# Fitting an antibody to a bacterial carrier domain

Our target was a carrier domain-containing protein from Caulobacteraceae. Its site consisted of a helix and adjoining loops, where hydrophobic side chains lay among acidic ones.

The target sequence: MRSSPTAIPRRDPMKATETQLLDLIAEEAIIDREKLVREATLADLGISSLDVITMLFELEERYGVVIEEGDMPQMTTLGEMVDYLMQRINAEPATS

The starting antibody Fv: VH: QVQLQESGPGLVKPSQTLSLTCSFSGFSFTYSYELVGWIRQPSGKGLEWLAYIFGGGEINYNPSLKSRLTISKDTSKNQVSLKITSVTAADTAVYFCARMFLADSVYWGQGTLVTVSS VL: DIQMTQSTSSLSASVGDRVTITCRASQRIRSNLAWYQQKPGKAVKLLIYYASSLQSGVPSRFSGSGSGTDYTLTISSLQQEDFATYFCQQLYGGSITFGQGTKLEIK

The two are predicted to dock like this:
Amino acid sequence: MRSSPTAIPRRDPMKATETQLLDLIAEEAIIDREKLVREATLADLGISSLDVITMLFELEERYGVVIEEGDMPQMTTLGEMVDYLMQRINAEPATS
Amino acid sequence: QVQLQESGPGLVKPSQTLSLTCSFSGFSFTYSYELVGWIRQPSGKGLEWLAYIFGGGEINYNPSLKSRLTISKDTSKNQVSLKITSVTAADTAVYFCARMFLADSVYWGQGTLVTVSS
Amino acid sequence: DIQMTQSTSSLSASVGDRVTITCRASQRIRSNLAWYQQKPGKAVKLLIYYASSLQSGVPSRFSGSGSGTDYTLTISSLQQEDFATYFCQQLYGGSITFGQGTKLEIK
Repeated sequence: MRSSPTAIPRRDPMKATETQLLDLIAEEAIIDREKLVREATLADLGISSLDVITMLFELEERYGVVIEEGDMPQMTTLGEMVDYLMQRINAEPATS
Repeated sequence: QVQLQESGPGLVKPSQTLSLTCSFSGFSFTYSYELVGWIRQPSGKGLEWLAYIFGGGEINYNPSLKSRLTISKDTSKNQVSLKITSVTAADTAVYFCARMFLADSVYWGQGTLVTVSS
Repeated sequence: DIQMTQSTSSLSASVGDRVTITCRASQRIRSNLAWYQQKPGKAVKLLIYYASSLQSGVPSRFSGSGSGTDYTLTISSLQQEDFATYFCQQLYGGSITFGQGTKLEIK
């Protein structure tokens, strides 16, 4: 029997992909894209705290997110930063 | 609630080192993405930033003044300090410290006047 | 090093007037611009962040607009308590720079 193992489940549209976010990080921090591996520390990549704040403003403009003081975790690795940003960008809006 | 208070010597003689302390409450200053900075305002003039330091220890200085500035923090005392060496009358100003966490979370101290005079 | 220029140093107006204060950056700052209000003896107060976002607790008569290099603070109906000095500020390129300030005085 032919199954459709290559069929991809239909998913809701997303505001951003991880690839788009990594491309943005590379562009804004002026880092070679191939260095952006999840295990790399932000310090080793040369991503300063100012770079993170600047990228958060760009994300706010580009994706319409609001990032609040109390919700932002300490982030040491690129993977942690990417996961937080992906969560904020793609979170469903609160009902209100 | 976030509060910041500057303290300084009031009067400093030319060629000496000006030392300022920012004492704060309402945040622990351990967060990598919050900063405390120093801004000054000479009488009748605009604001000039001097330096800032992040909770994680990263430092930025105003390039035009960098050779005379040292900023440091003491997280256990909730303090950020600034030193300005070789002061002249041009360093007479009100000195502010301010805390920023993202653009929408900005708090300023009341400022402290420092006069450089013989 | 990004310079911020407020071309008007002093502006006279009456209560009820619509007032516009401008600020120009020496290069594009991607809306990373804030507006502050300063009164003698009072702490500096944030009014507008990210060029157009109104800070919580700031009256709705204040608004910000602009993009690229040209930014504007508008007070739609001036009140007695609005006579103050207004500064723009950028934090885009690692340095913090301020405009020279615009003093808003009673006519």

Binder residues carry HC or LC for heavy or light chain, each numbered sequentially, and residues without that label belong to the target. Every structure and binding outcome here was a computer prediction, with nothing measured. Each design was built from the best so far, the incumbent, and compared with it.

## HC E58K + LC G94F

We began at HC Glu58 in CDR-H2, which lay against Ser48 and hydrogen-bonded to Ser49. LC Gly94 grazed Leu50. With lysine and phenylalanine there, the design was predicted to bind worse and was dropped. It had no reliable pose, but lysine could not accept hydrogen bonds as glutamate did, a plausible cost.

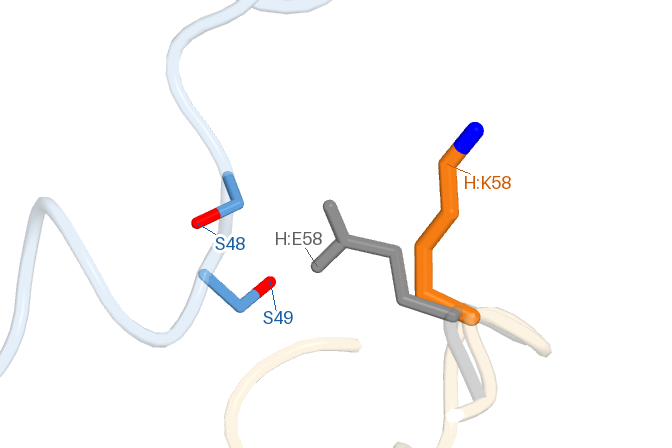
HC E58K overlaid on the earlier pose, with the old side chain gray, the new one orange, and target Ser48 and Ser49 blue. The close-ups each come from a single predicted structure, whose polar contacts are dashed; the text counts only contacts that most of the models share.

## HC Y31K + HC F101Y

HC Tyr31 in CDR-H1 touched Gln74, while HC Phe101 in CDR-H3 rested on Glu69 and Met72. This pair ranked lower, so the start remained the incumbent. Without a dependable pose, neither mutation could be singled out.

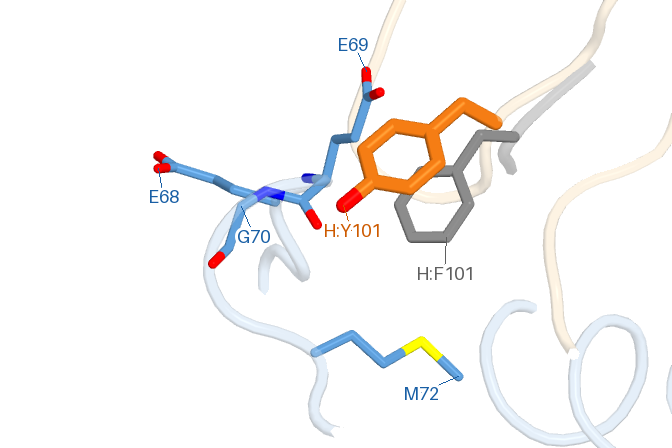
HC F101Y overlaid near target Glu68, Glu69, Gly70 and Met72.

## HC L102Y + HC D104Y

Further along CDR-H3, HC Leu102 contacted Leu56, Phe57 and Ile67, and HC Asp104 had no steady partner. Two tyrosines were predicted to strengthen binding, and both were kept. The pose shifted, with HC Tyr102 additionally reaching Glu68, Glu69 and Met72, and HC Tyr104 meeting Phe57. Broader packing may have helped, as may removing a negative charge near an acidic surface.

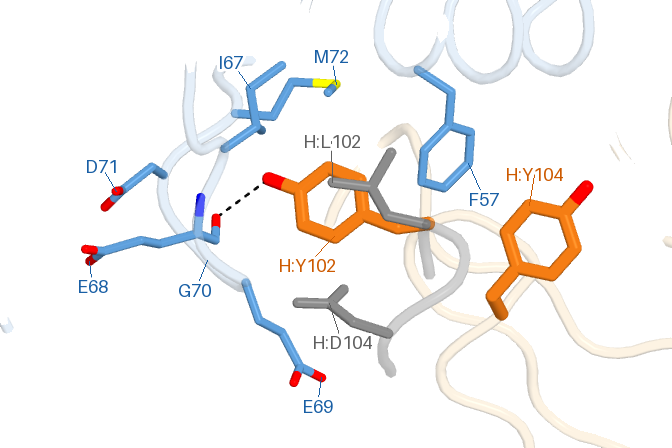
HC L102Y + HC D104Y with target Phe57 and Ile67 through Met72.

## HC Y33V + HC Y104M

HC Tyr33 spanned Ser49, Val52, Ile53, Met72 and Met75, and HC Tyr104 leaned on Phe57. Replacing both rings left the ranking about level, and the incumbent stayed. Valine retained Val52, Ile53 and Met72, while methionine touched Ile67. New hydrogen bonds from neighboring CDR-H1 residues to Gln74 and Ser49 perhaps offset the lost packing.

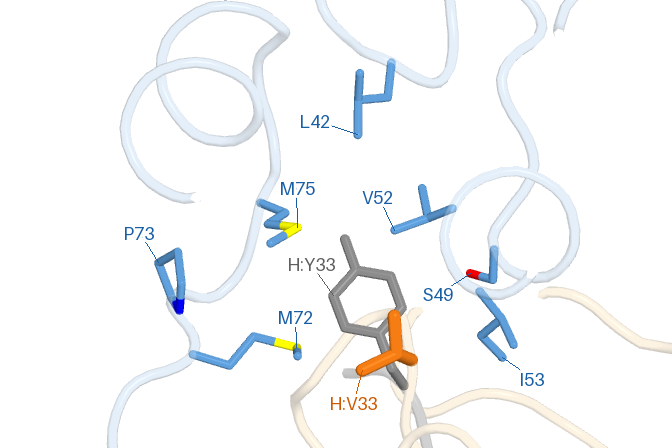
HC Y33V among target Ser49, Val52, Ile53, Met72 and Met75.

## HC F54Y + HC R99F

HC Phe54 in CDR-H2 touched Ser49, and HC Arg99 in CDR-H3 formed a salt bridge with Glu69. The predicted effect was strongly negative, and the pair was discarded. No trustworthy pose emerged. Removing the charge partner of Glu69 was a likely cause, though the added hydroxyl could also have mattered.

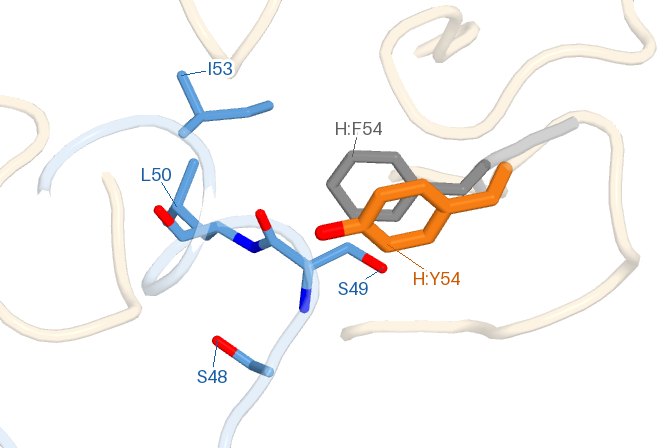
HC F54Y overlaid near target Ser49, Leu50 and Ile53.

## HC Y31S + HC Y102L

HC Tyr31 now rested on Gly70, while HC Tyr102 bridged the target's helix and loop. Shrinking both made little predicted difference, leaving the incumbent in place. Serine had no steady contact and leucine kept only Ile67, but the HC Ser32 backbone gained a hydrogen bond to Ser49, possibly compensating.

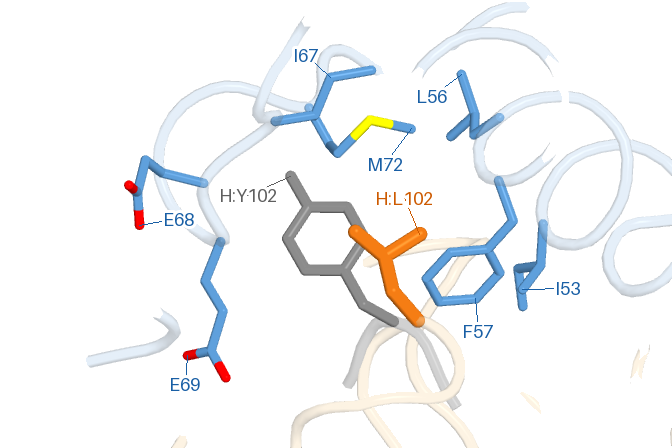
HC Y102L with target Leu56, Phe57, Ile67 and Met72.

## HC E58Q + HC F101Y

HC Glu58 still held Ser49, and HC Phe101 lay against Glu69. With glutamine and tyrosine, the design ranked far lower and was set aside. No pose was reliable enough to explain why, although neutralizing the glutamate might have loosened its hydrogen bonds.

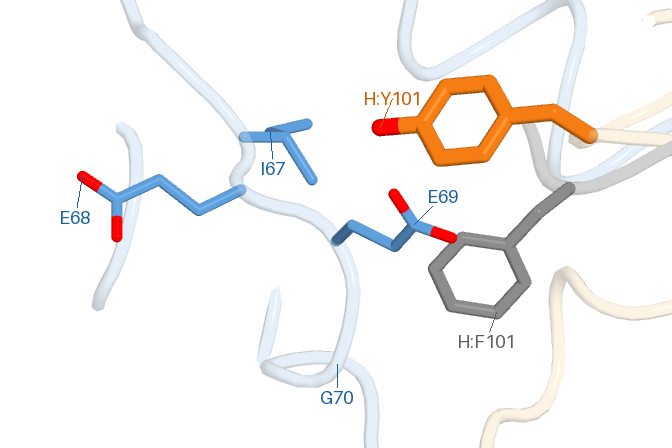
HC F101Y overlaid near target Ile67 through Gly70.

## HC Y102F + LC G94V

HC Tyr102 covered Leu56, Phe57, Ile67 through Glu69, and Met72, while LC Gly94 in CDR-L3 brushed Leu50 and Asp51. By the model, this design was less likely to bind, so the incumbent held. Phenylalanine gained Ile53 but lost Glu68 and Glu69, valine only grazed Leu50, and LC Asn32 left Thr54. Since leucine had been tolerated at HC 102, replacing the flexible glycine may have contributed.

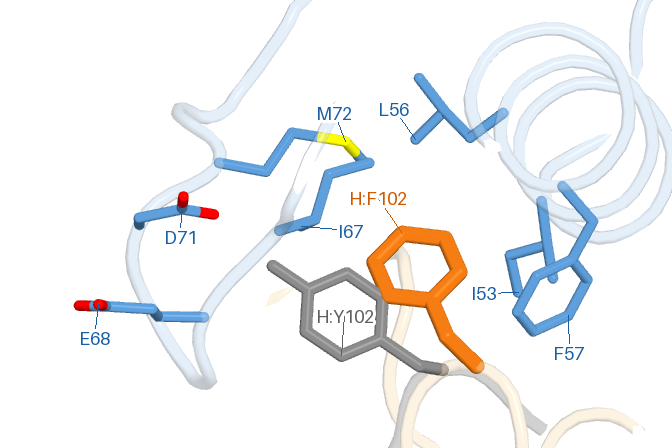
HC Y102F with target Ile53, Phe57, Ile67 and Glu68.

## HC Y102S + LC R30S

Next, serines replaced that same tyrosine and LC Arg30, a CDR-L1 residue salt-bridged to Glu28 and Glu58. Predicted binding weakened, and neither was kept. HC Ser102 touched only Phe57, and LC Ser30 scarcely reached Glu58. Lost packing, lost charge pairing or both could have been responsible.

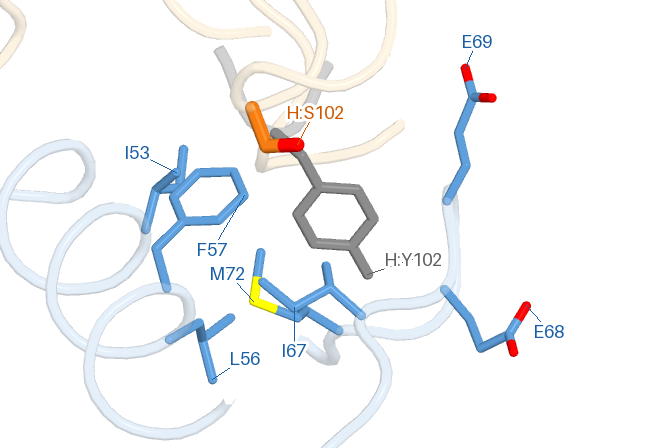
HC Y102S with target Leu56, Phe57, Ile67 and Glu69.

## HC Y31D + LC N32H

HC Tyr31 contacted Gly70, and LC Asn32 in CDR-L1 contacted Thr54. This design ranked higher and became the incumbent. Aspartate hydrogen-bonded to the Gly70 backbone, while histidine kept Thr54 and bonded to Glu58. Elsewhere, LC Arg30 gained a salt bridge to Glu27. Together, these additions probably outweighed a hydrogen bond lost between LC Tyr50 and Glu61.

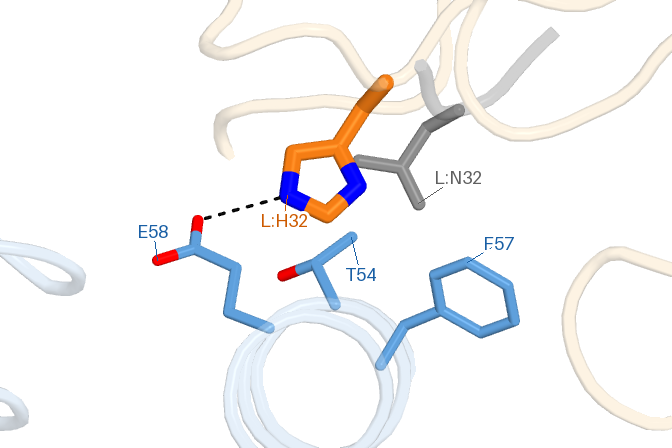
LC N32H beside target Thr54, Phe57 and Glu58.

## LC R30G + LC Y49R

LC Arg30 now paired with Glu27, Glu28 and Glu58. In the framework, LC Tyr49 touched Phe57 and hydrogen-bonded to Arg2. The predicted effect was negative, and the incumbent stood. In a shifted pose, the new arginine paired with Glu68, while glycine merely brushed Glu61. The new bridge apparently did not repay the contacts surrendered.

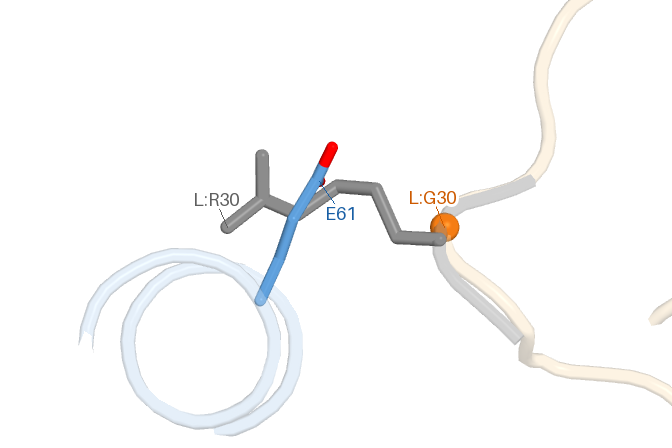
LC R30G near target Glu61, with the old binder overlaid on the new pose.

## LC R30Y + LC Y50R

Here the same salt-bridging arginine changed along with LC Tyr50 in CDR-L2, which lay on Phe57 and Glu61. The design was predicted to bind better, and both mutations went forward. The pose moved, placing LC Tyr30 against Glu58 and Glu61. LC Arg50 formed a salt bridge with Glu60 and a hydrogen bond to the Ile67 backbone. Unlike serine or glycine, tyrosine preserved substantial contact, which may have made relocating the positive charge worthwhile.

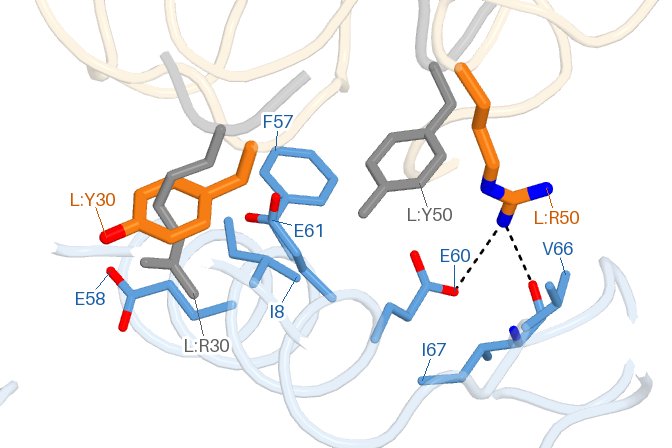
LC R30Y + LC Y50R near target Glu58, Glu60, Glu61 and Ile67, with the old binder overlaid on the new pose.

## HC E58Q + HC A103V

We returned to HC Glu58, against Ser48 and Ser49, alongside HC Ala103, which touched Phe57. The pair ranked lower and was dropped. Valine still touched Phe57. Glutamine bonded to Ser48 and the Ser49 backbone but lost the Ser49 side chain, again suggesting a preference for a carboxylate, though valine's bulk remained a possible cause.

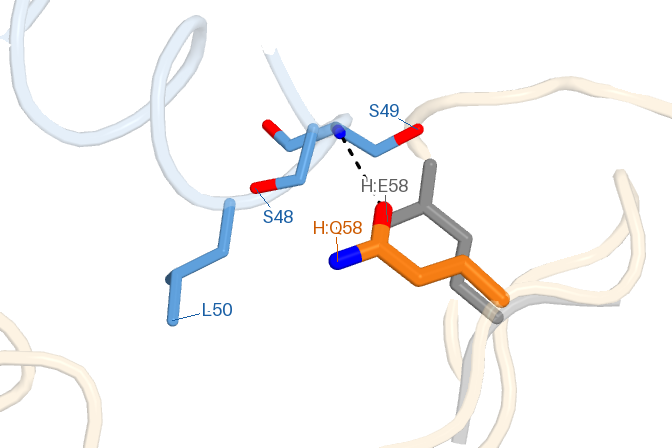
HC E58Q beside target Ser48, Ser49 and Leu50.

## HC F101Y + LC L91M

HC Phe101 touched only Glu69, and LC Leu91 in CDR-L3 had no steady contact. The predicted effect was positive, giving us a new incumbent. Tyrosine lay against Glu69, Gly70 and Met72 and hydrogen-bonded to the backbone of Gly70, Asp71 and Met72. Methionine only skimmed Leu50 and Phe57, so the hydroxyl seemed the likelier contributor. Its earlier setbacks may have reflected different partner mutations or a different pose.

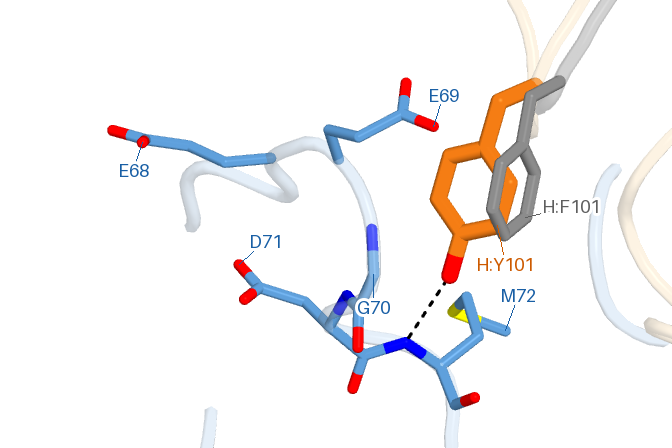
HC F101Y with target Glu68 through Met72.

## HC Y101F + LC R28K

This design removed that backbone-bonding hydroxyl and changed LC Arg28, which formed a salt bridge from CDR-L1 to Glu61. It was predicted to bind worse and was not kept. Phenylalanine still lay against the loop but made no hydrogen bonds, and lysine found no steady partner despite its charge. Either loss could have mattered.

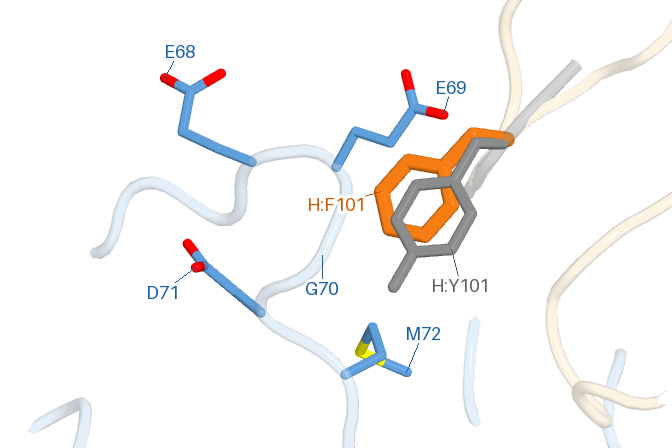
HC Y101F with target Glu68 through Met72.

## HC F54L + LC Y30M

Both old rings lay along the helix, HC Phe54 on Ser49, Leu50 and Ile53, and LC Tyr30 on Phe57, Glu58 and Glu61. By the model, their replacement made binding far less likely, and the incumbent remained. There was no dependable pose, but the helix perhaps needed broad, flat surfaces that leucine and methionine lacked.

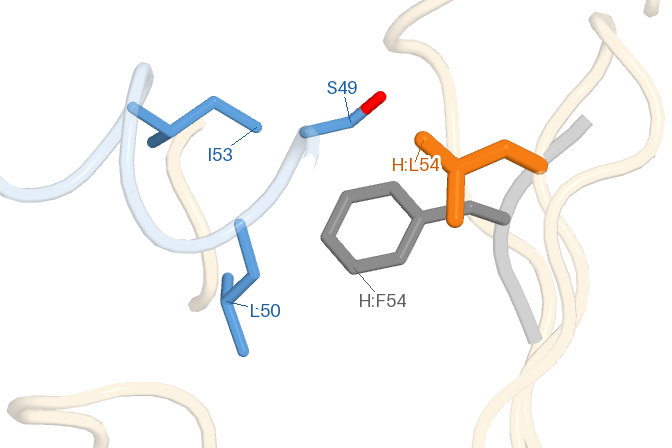
HC F54L overlaid near target Ser49, Leu50 and Ile53.

## HC D31Y + HC Y101F

HC Asp31 by now only brushed Met72 and Gln74, while HC Tyr101 held the backbone from Gly70 to Met72. Restoring the original residues was predicted to weaken binding, so neither reversal was kept. HC Tyr31 gained packing and a backbone hydrogen bond at Met72, but the bonds from HC 101 vanished, as did one between HC Ser105 and Glu69. This again pointed to the hydroxyl without isolating it.

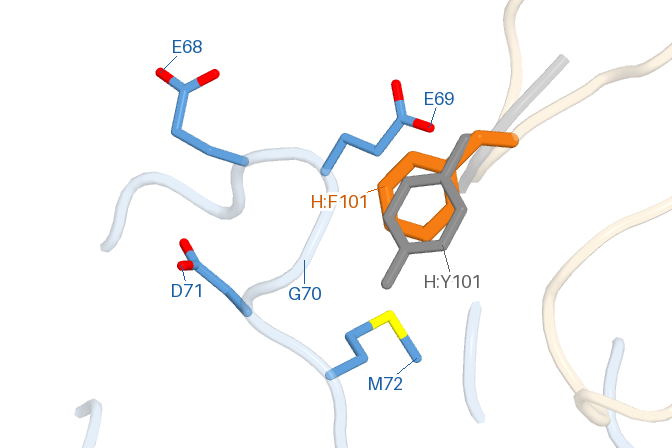
HC Y101F beside target Glu69, Gly70, Asp71 and Met72.

## The best design and what the predictions favored

The best design ranked far higher than the start, with moderate confidence in its predicted interface. It carried HC Y31D + F101Y + L102Y + D104Y and LC R30Y + N32H + Y50R + L91M.

Its sequence: VH: QVQLQESGPGLVKPSQTLSLTCSFSGFSFTDSYELVGWIRQPSGKGLEWLAYIFGGGEINYNPSLKSRLTISKDTSKNQVSLKITSVTAADTAVYFCARMYYAYSVYWGQGTLVTVSS VL: DIQMTQSTSSLSASVGDRVTITCRASQRIYSHLAWYQQKPGKAVKLLIYRASSLQSGVPSRFSGSGSGTDYTLTISSLQQEDFATYFCQQMYGGSITFGQGTKLEIK

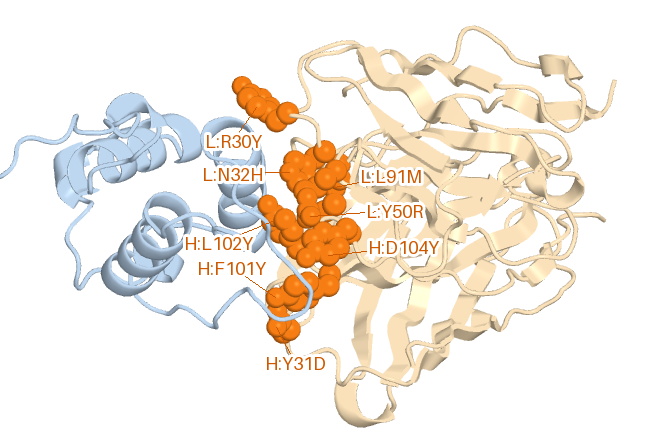
The final complex, with the target pale blue, the binder pale orange and the mutated side chains as orange spheres.

Because mutations came in pairs, preferences at single positions remained inferences. Along the helix, the predictions favored aromatic packing, with HC Phe54 on Leu50 and Ile53, and HC Tyr102 and LC Tyr30 around Phe57. Smaller hydrophobic residues were tolerated at HC 33 and, in one pairing, HC 102.

Around that patch, they favored well-placed polar groups: glutamate at HC 58 for Ser49, tyrosine at HC 101 for the loop backbone, and arginines at HC 99, LC 28 and LC 50 for Glu69, Glu61 and the Ile67 backbone, respectively. The changes to avoid were neutralizing or reversing the HC 58 charge, stripping the rings from HC 54 and LC 30 together, and removing an interface arginine without supplying substantial contact in its place.